The target is bovine galectin-4 (LGALS4): MAFVPAPGYQPTYNPTLPYHNPIPGGLRVGMSVYIQGVASEHMKRFFVNFEVGQGQGADVAFHFNPRFDGWDKVVLNSKQNGSWGQEERKMSMPFRKGAAFELVFMVMTEHFKVVVNGTPFHEFKHRIPLQMVTHLHVDGDLMLQSINFIGGQPPSNQMPMPAQAYPMPMSAQAYPSPGQYYQQQSRLPTMEGPPAFNPPVPFNGRLQGGLIVRRTIIIKGYIPPTAKSFVINFKVGSSGDVALHINPRMTEGAVVRNSFLNGSWGSEERKVSYNPFGPGQFFDLSVRCGADRFKVYANGKHLFDFSHRLSAFQRVDLVEIHGDVTLSYVQI

The starting nanobody, numbered sequentially along its chain: QVQLQESGGGLVQPGGSLRLSCAASGFTFYQRFMSWVRQAPGKGLEVVSQISGKGGDTYYADSVKGRFTISRDNAKNTLYLQMNSLKPEDTAVYYCAVEKNSSGDHESKYDLRGPGTQVTVSS

Computed backbone of the complex, before any changes:
């Protein structure tokens, strides 16, 4: 069963280099670009460009260029009409040769905010209007595991300004009633809550409205090299029931799943098609609520299903994450 | 075309001082980080110091920290290195450098440098 991403979460897994593709929907304030990869063991340089078009000589709104061929540094610049602009440098090197990394570009009103391995790294002020950016270009001494475009444009029917009443043009009184308006999205995967960026562990997230069919929870994280285990629980907060307990155990090389209902653990389930939870690795986990089971994907590949043991799974209203893990992104 | 020309080298006794200059042309000088690198006899290149385009950030190798001062005059397109308390191990050819490549030129990443100026520290 193929993975179908939710709106506002558009991953590409295992892309080849050079990666040179349109940014879905164009660059917008509130969008983040998540790049997971591995720096080559003999890395000299790689770059990430935010480009105006894709032709030769395209302007570069933001050039991000880690270098190990000299003093270790990151070079940052722009390119307009064939000419490089004012060079910026960071003499701290957040990448390590041969190591996995997560590189995040957050598009803010005044600048790009760059985060590497969960740590803020640099802010690069916009020199070219961000709306001109159309393409992402990645190449150099790395291997890409994923590129993911997250967030950006809220739906136009989202009421982000409840204090500003829209003048309602009632001229068309043919608009569907408000109750009918919401039914047309029942078949798409949903992500209902606001995203949490770099949340602390332990994490506790409230699922507004509980689990519904097609609701998708996204968890991006990092497993420290010394990690022993961590836990993700889908809970009924009022009763303490755990509809789904996911327990990656790095010391055992296992991904244990179970339930805790009416004060008792159920039967353990351990079969997985592969184990994505290695020491020193980043992961991208998708947990989707199906009608008869949870469907779980890691790094774009199916990991396991877990049949509902709690028949009233809609009562699940809490996501709990704790243990030997750090989190870069949680969407509930 | 980038052109860099160093001057100000010479023979000096230990504890002495020299000021190196580098005239730059062929690029927008104030936008680029500039470097001094040196090559001692029989040794590889060592980056000695770097300075930001506007001059606000400076960096030094540990071996010269506290003794050398990098500076620039963007009105004259000139880079400087003030070398004080010179030691025999500072004997080298000193080069003014700018990195040739940024994005789109990922196969060629070496600094461009001038012909160099000899500094000899000897009693």
């Amino acid at each position: 069963m193929a993975f179908v991403p939710a709106p506002g979460y558009q991953p590409t897994y295992n892309p080849t280099l050079p990666y040179h593709n349109p940014i879905p929907g164009g660059l917008r304030v509130g969008m983040s670009v998540y790049i997971q990869g591995v720096a080559s063991e003999h890395m000299k340089r790689f770059f990430v460009n935010f480009e105006v078009g894709q032709g030769q000589g395209a302007d570069v709104a933001f050039h991000f260029n880690p270098r190990f061929d000299g003093w270790d540094k990151v070079v940052l610049n722009s390119k307009q009409n064939g000419s490089w602009g004012q060079e910026e440098r960071k003499m701290s090197m957040p990448f390590r040769k041969g190591a996995a990394f997560e590189l995040v570009f957050m598009v803010m009103t005044e600048h790009f905010k760059v985060v590497v391995n969960g740590t803020p790294f640099h802010e690069f002020k916009h020199r070219i209007p961000l709306q001109m950016v159309t393409h992402l270009h990645v190449d150099g001494d790395l291997m890409l595991q994923s590129i993911n475009f997250i967030g950006g444009q809220p739906p136009s029917n989202q009421m982000p300004m409840p204090a500003q009443a829209y003048p309602m043009p009632m001229s068309a009184q043919a608009y569907p009633s408000p109750g009918q308006y919401y039914q047309q999205q029942s078949r798409l995967p949903t992500m209902e809550g606001p995203p949490a960026f770099n949340p602390p562990v332990p994490f506790n997230g409230r699922l507004q409205g509980g689990l519904i069919v097609r609701r998708t929870i996204i968890i991006k994280g990092y497993i420290p090299p010394t990690a022993k285990s961590f836990v993700i629980n889908f809970k009924v907060g009022s009763s303490g029931d755990v509809a789904l307990h996911i327990n990656p155990r790095m010391t055992e090389g296992a991904v244990v799943r179970n339930s805790f209902l009416n004060g008792s653990w159920g039967s353990e389930e351990r079969k997985v098609s592969y184990n994505p939870f290695g020491p020193g690795q980043f992961f991208d986990l998708s947990v989707r609520c199906g009608a008869d089971r949870f469907k779980v994907y890691a790094n774009g590949k199916h990991l396991f299903d877990f049949s509902h043991r709690l028949s009233a799974f809609q009562r699940v209203d809490l996501v709990e994450i704790h243990g030997d893990v750090t989190l870069s992104y949680v969407q509930i | 075309q980038v052109q860099l020309q160093e001057s100000g080298g010479g023979l000096v006794q230990p504890g002495g001082s020299l000021r190196l200059s580098c005239a730059a042309s062929g690029f927008t000088f104030y936008q680029r980080f500039m470097s001094w690198v040196r090559q001692a006899p029989g040794k590889g290149l060592e980056v000695v110091s770097q300075i930001s385009g506007k001059g606000g950030d400076t960096y030094y190798a540990d071996s010269v920290k506290g003794r050398f001062t990098i500076s620039r005059d963007n009105a004259k397109n000139t880079l400087y290195l003030q070398m004080n308390s010179l030691k025999p191990e500072d004997t080298a050819v000193y080069y003014c450098a700018v990195e040739k490549n940024s994005s789109g030129d990922h196969e060629s990443k070496y600094d461009l440098r001038g012909p160099g100026t000899q500094v000899t520290v000897s009693s």

Every structure and outcome here comes from computation rather than measurement.

Q: The starting nanobody is our first template, and its contacts cannot be modelled reliably. What does Q50T, in CDR2, do?

A: It probably scores below the template and is dropped. The pose remains uncertain, so contacts offer no explanation.

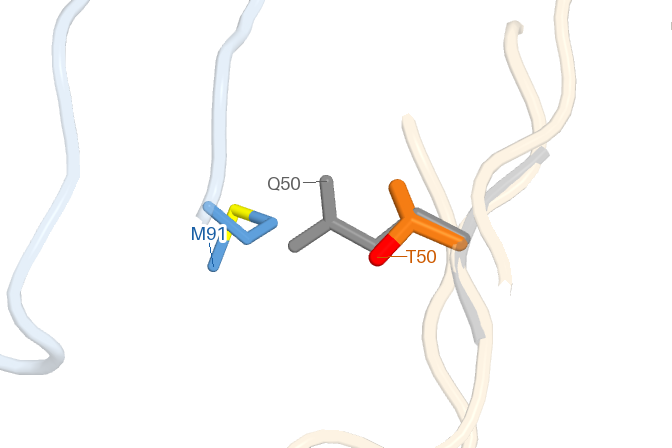
Q50T near target M91, with the old binder overlaid on the new pose: old side chain gray, new orange, target blue. Dashes in these pictures mark polar contacts in a single prediction; the text follows the consensus of the predictions, so the two can differ.

Q: What about Q50I, a hydrophobic replacement at the same position?

A: Predicted binding is probably weaker, again without a dependable pose. Q50 stays.

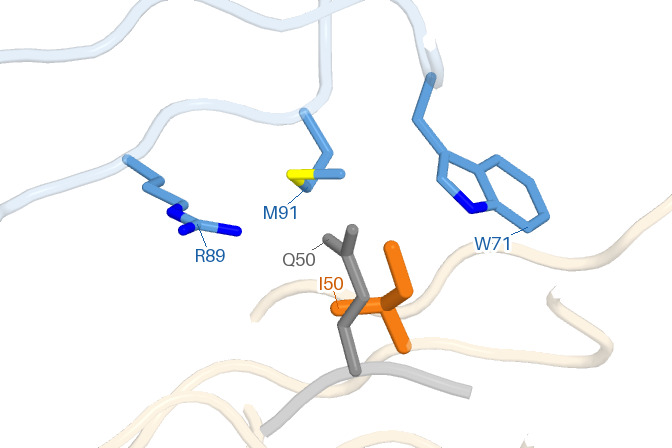
Q50I with target W71, R89 and M91.

Q: In CDR3, S103 has no known partners. How does adding a methyl group through S103T fare?

A: This round probably scores below the template too, for no visible structural reason, and S103 stays.

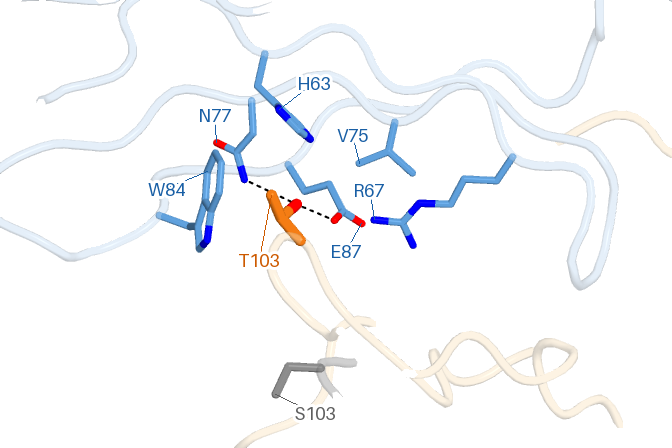
S103T, overlaid near target H63, R67, W84 and E87.

Q: What if Q50E turns the CDR2 amide into an acid?

A: Predicted binding is stronger, and this becomes the template. A credible pose appears, with E50 lying against target W71 and forming a salt bridge to target R89. The negative charge likely matters, since glutamine, threonine and isoleucine all lack it.

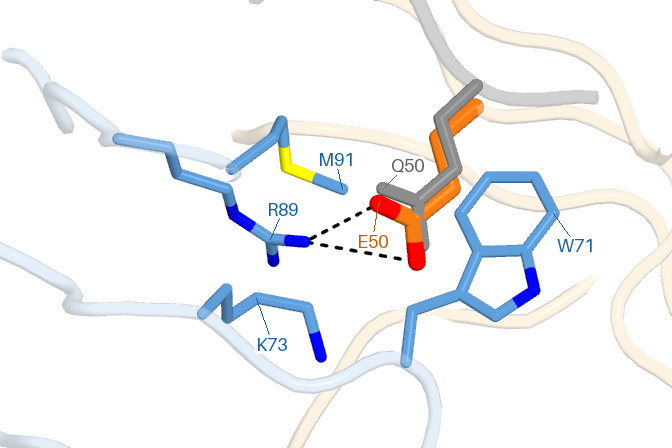
Q50E with target W71, K73, R89 and M91.

Q: E99, in CDR3, forms salt bridges with target R67, K73 and R89. What follows from E99M?

A: The design scores far below the template and cannot be placed reliably. Neutral methionine presumably leaves that basic cluster without its countercharge. E99 stays.

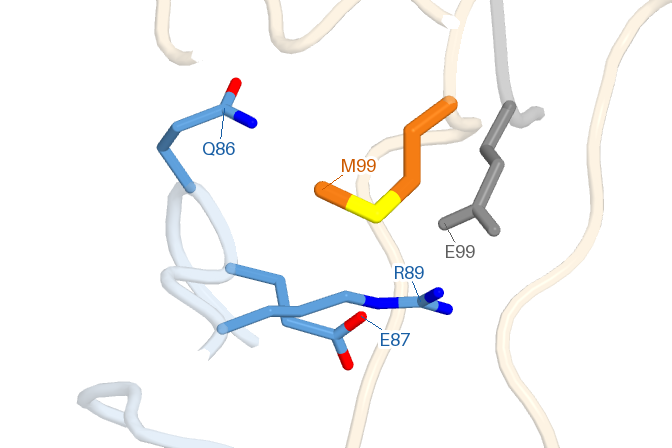
E99M, overlaid near target Q86, E87 and R89.

Q: R32, in CDR1, only grazes target E87. How does R32F compare?

A: Predicted binding is far weaker, with no settled pose, so R32 stays. Such a slight contact hardly explains this; arginine may support the loop or attract the target's acid from a distance.

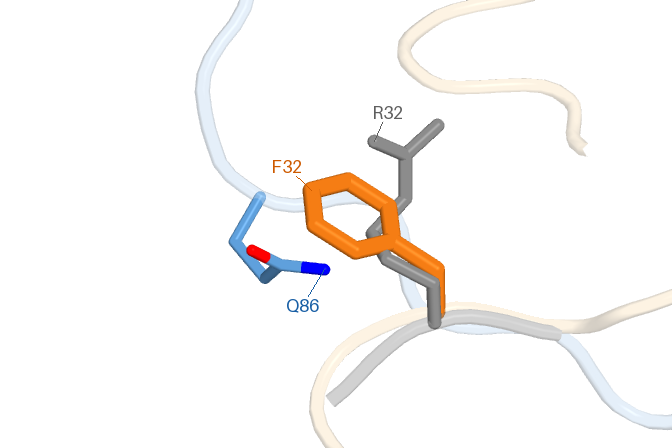
R32F, overlaid near target Q86.

Q: In CDR3, E99 pairs with the target's basic cluster, while K109 rests against target D69 and G70, near the similarly charged K73. What does E99Q+K109R bring?

A: It scores far below the template, loses the defined pose and is discarded. The missing acid is the likely cause, given E99M, although K109R is not tested alone.

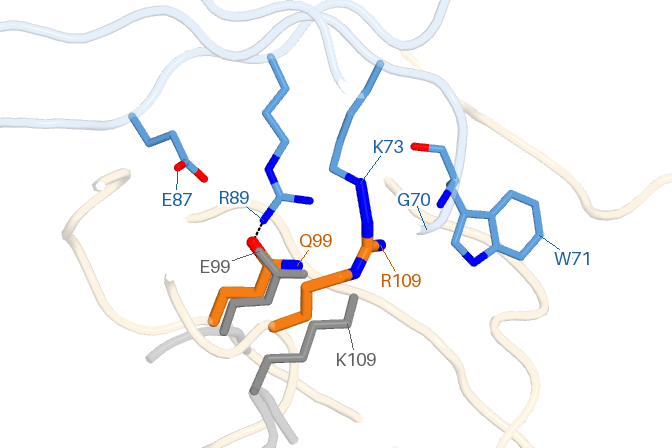
E99Q+K109R, overlaid near target G70, W71, K73, E87 and R89.

Q: Y59, in CDR2, lies against target W71 and M91. What happens with Y59N?

A: Predicted binding is weaker and the pose becomes uncertain. Small, polar asparagine probably cannot cover this hydrophobic patch as a ring does. Y59 stays.

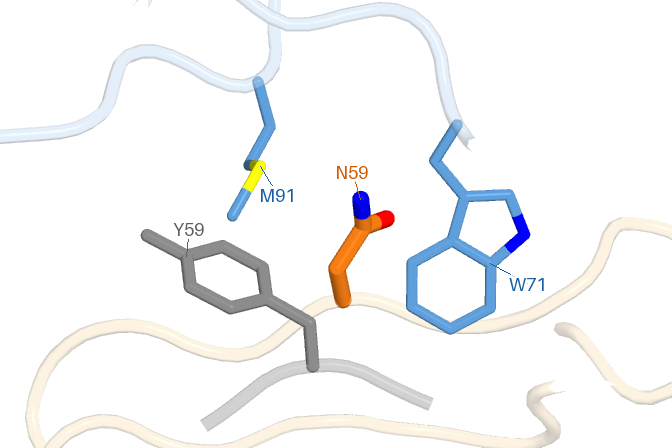
Y59N with target W71 and M91.

Q: Q31, in CDR1, touches target G85 and Q86 and makes backbone hydrogen bonds to Q86 and E87. Binder K109 still sits by target D69, G70 and K73. How does Q31H+K109A do?

A: It scores far above the template and takes its place. H31 keeps the same contacts, A109 touches target D69, and binder Y110 now meets target G70. Relieving repulsion from target K73 plausibly helps, even though binder E99 now lies near acidic D69, but neither replacement can be credited alone.

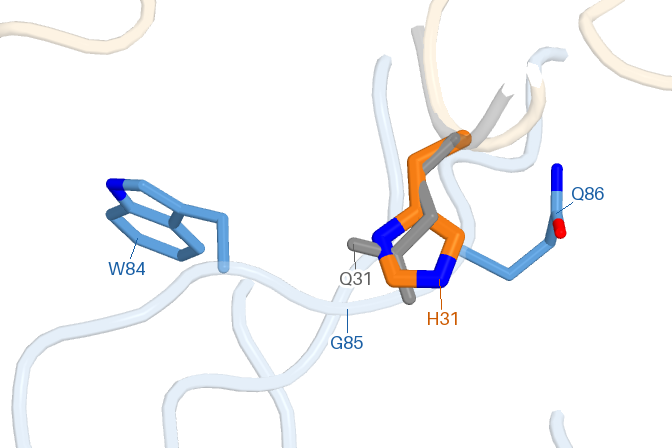
Q31H with target W84, G85 and Q86.

Q: In CDR3, the K100 backbone hydrogen-bonds to target R45 and R67, N101 touches target W84, and A109 touches target D69. What about K100G+N101I+A109Y?

A: Predicted binding is probably weaker, so the template stands. G100 retains the backbone bonds, I101 adds target H63, and Y109 reaches target K44 and R45. The loop gains hydrogen bonds elsewhere, while binder Y110 leaves target G70. These contacts do not readily explain the result; glycine's flexibility could be a cost.

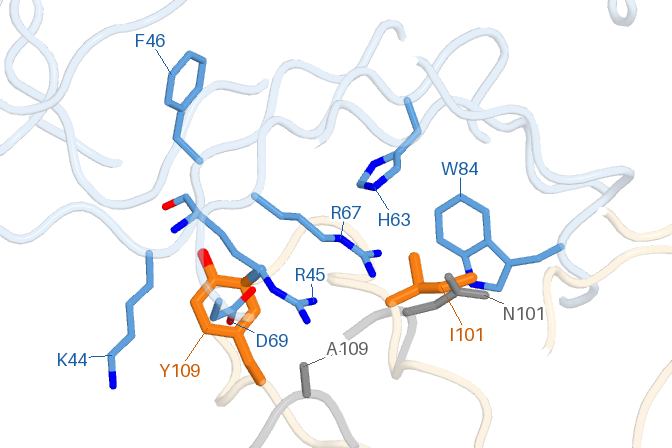
N101I+A109Y with target K44, R45, H63, D69 and W84.

Q: F33, in CDR1, lies along target E87, E88 and R89, its backbone bonding to E87. G53, in CDR2, brushes target Q86, and Y110, in CDR3, meets target G70. Where does F33V+G53S+Y110H land?

A: It scores far below the template, without a trustworthy pose, and is set aside. Lost aromatic packing may be responsible, or crowding at position 53; this round cannot separate them.

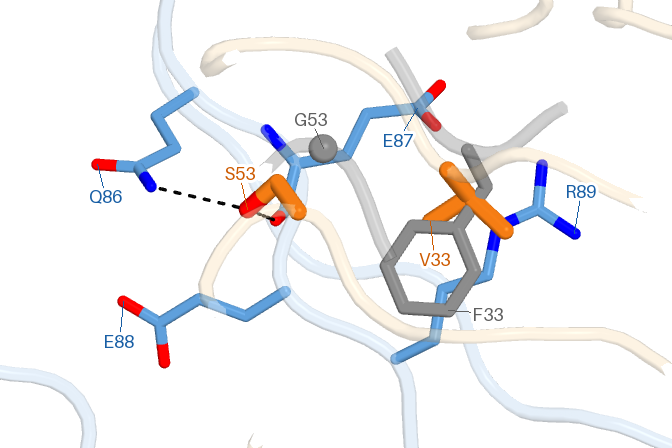
F33V+G53S with target Q86, E87, E88 and R89.

Q: Y30, in CDR1, hydrogen-bonds through its backbone to target Q86. In CDR3, K100 does likewise to target R45 and R67, and S103 has no lasting partner. What does Y30Q+K100S+S103H do?

A: Predicted binding is stronger, and all three replacements enter the template. Q30 keeps its bond, S100 keeps the one to R45, and H103 settles against target F47 and H63. That ring packing may help, as may removing a lysine near the target's arginines, but neither effect is isolated.

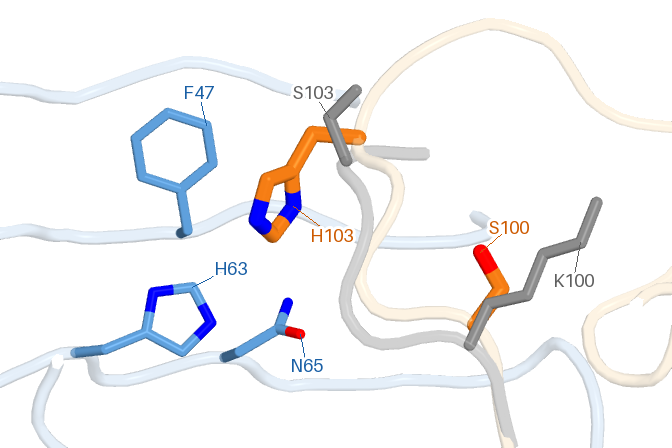
K100S+S103H with target F47, H63 and N65.

Q: Binder E50 engages target W71 and R89, while the CDR3 backbone at S100 and S102 bonds to target R45. How does E50V+S100E+S102D fare?

A: Far weaker predicted binding leaves the template unchanged. In a different pose, V50 touches target W71 and M91, E100 skims target R89, and D102 forms salt bridges with target R45 and R67. These apparently cannot make up for the old arrangement, including the E50 salt bridge, which fits the earlier rounds at position 50.

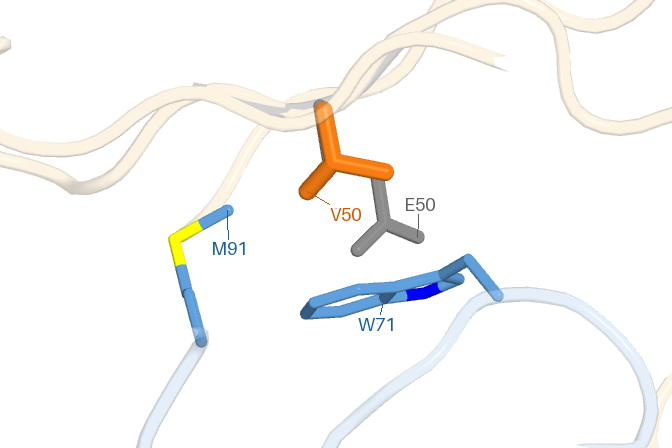
E50V, overlaid near target W71 and M91.

Q: H31, in CDR1, contacts the target from W84 to E87. In CDR3, the S102 backbone bonds to target R45, and H106 has no consistent contact. What comes of H31Y+S102W+H106Y?

A: It scores about level with the template, which is retained. Y31 sits much as histidine does, W102 meets target F47 and D139, and Y106 stays unengaged. Binder R32 gains a salt bridge to target E87, but N101 loses its bond to target R67, and H103 leaves target F47 and H63. Gains and losses seem to cancel.

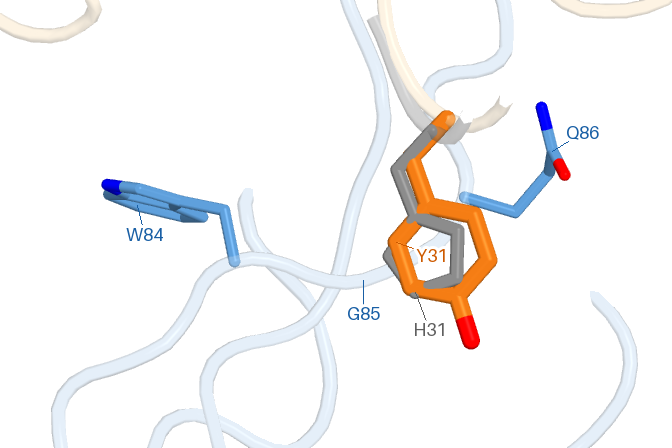
H31Y with target W84, G85 and Q86.

The best design overall carries Y30Q+Q31H+Q50E+K100S+S103H+K109A and scores far above the start, with a moderately confident predicted interface: QVQLQESGGGLVQPGGSLRLSCAASGFTFQHRFMSWVRQAPGKGLEVVSEISGKGGDTYYADSVKGRFTISRDNAKNTLYLQMNSLKPEDTAVYYCAVESNSHGDHESAYDLRGPGTQVTVSS

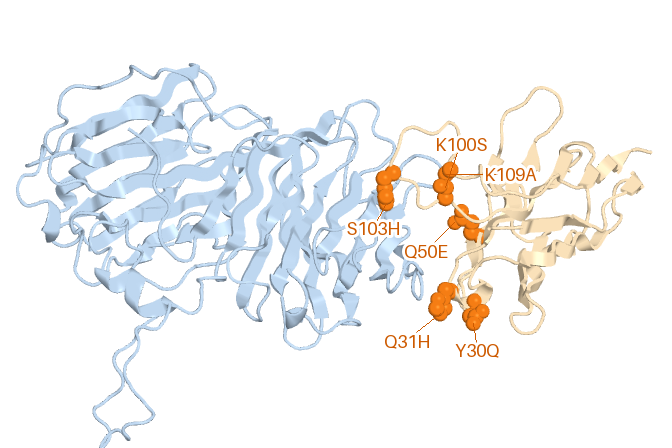
The final complex, with the target pale blue, the binder pale orange and side chains differing from the start as orange spheres.

Above all, the predictions favor acids at binder positions 50 and 99: E50 facing target R89, and E99 facing target R45, R67, K73 and R89. They favor aromatic Y59 over target W71 and M91, and retaining R32 despite its slight contact.

With less certainty, because the replacements come in groups, they favor H31 and F33 along the target stretch from W84 to R89, H103 against target F47 and H63, a small neutral residue at 109 beside target D69, and Y110 on target G70. They argue against neutralizing either key acid, shrinking the interface aromatics and, tentatively, placing positive charge near target K73. Extra CDR3 contacts alone do not ensure stronger predicted binding.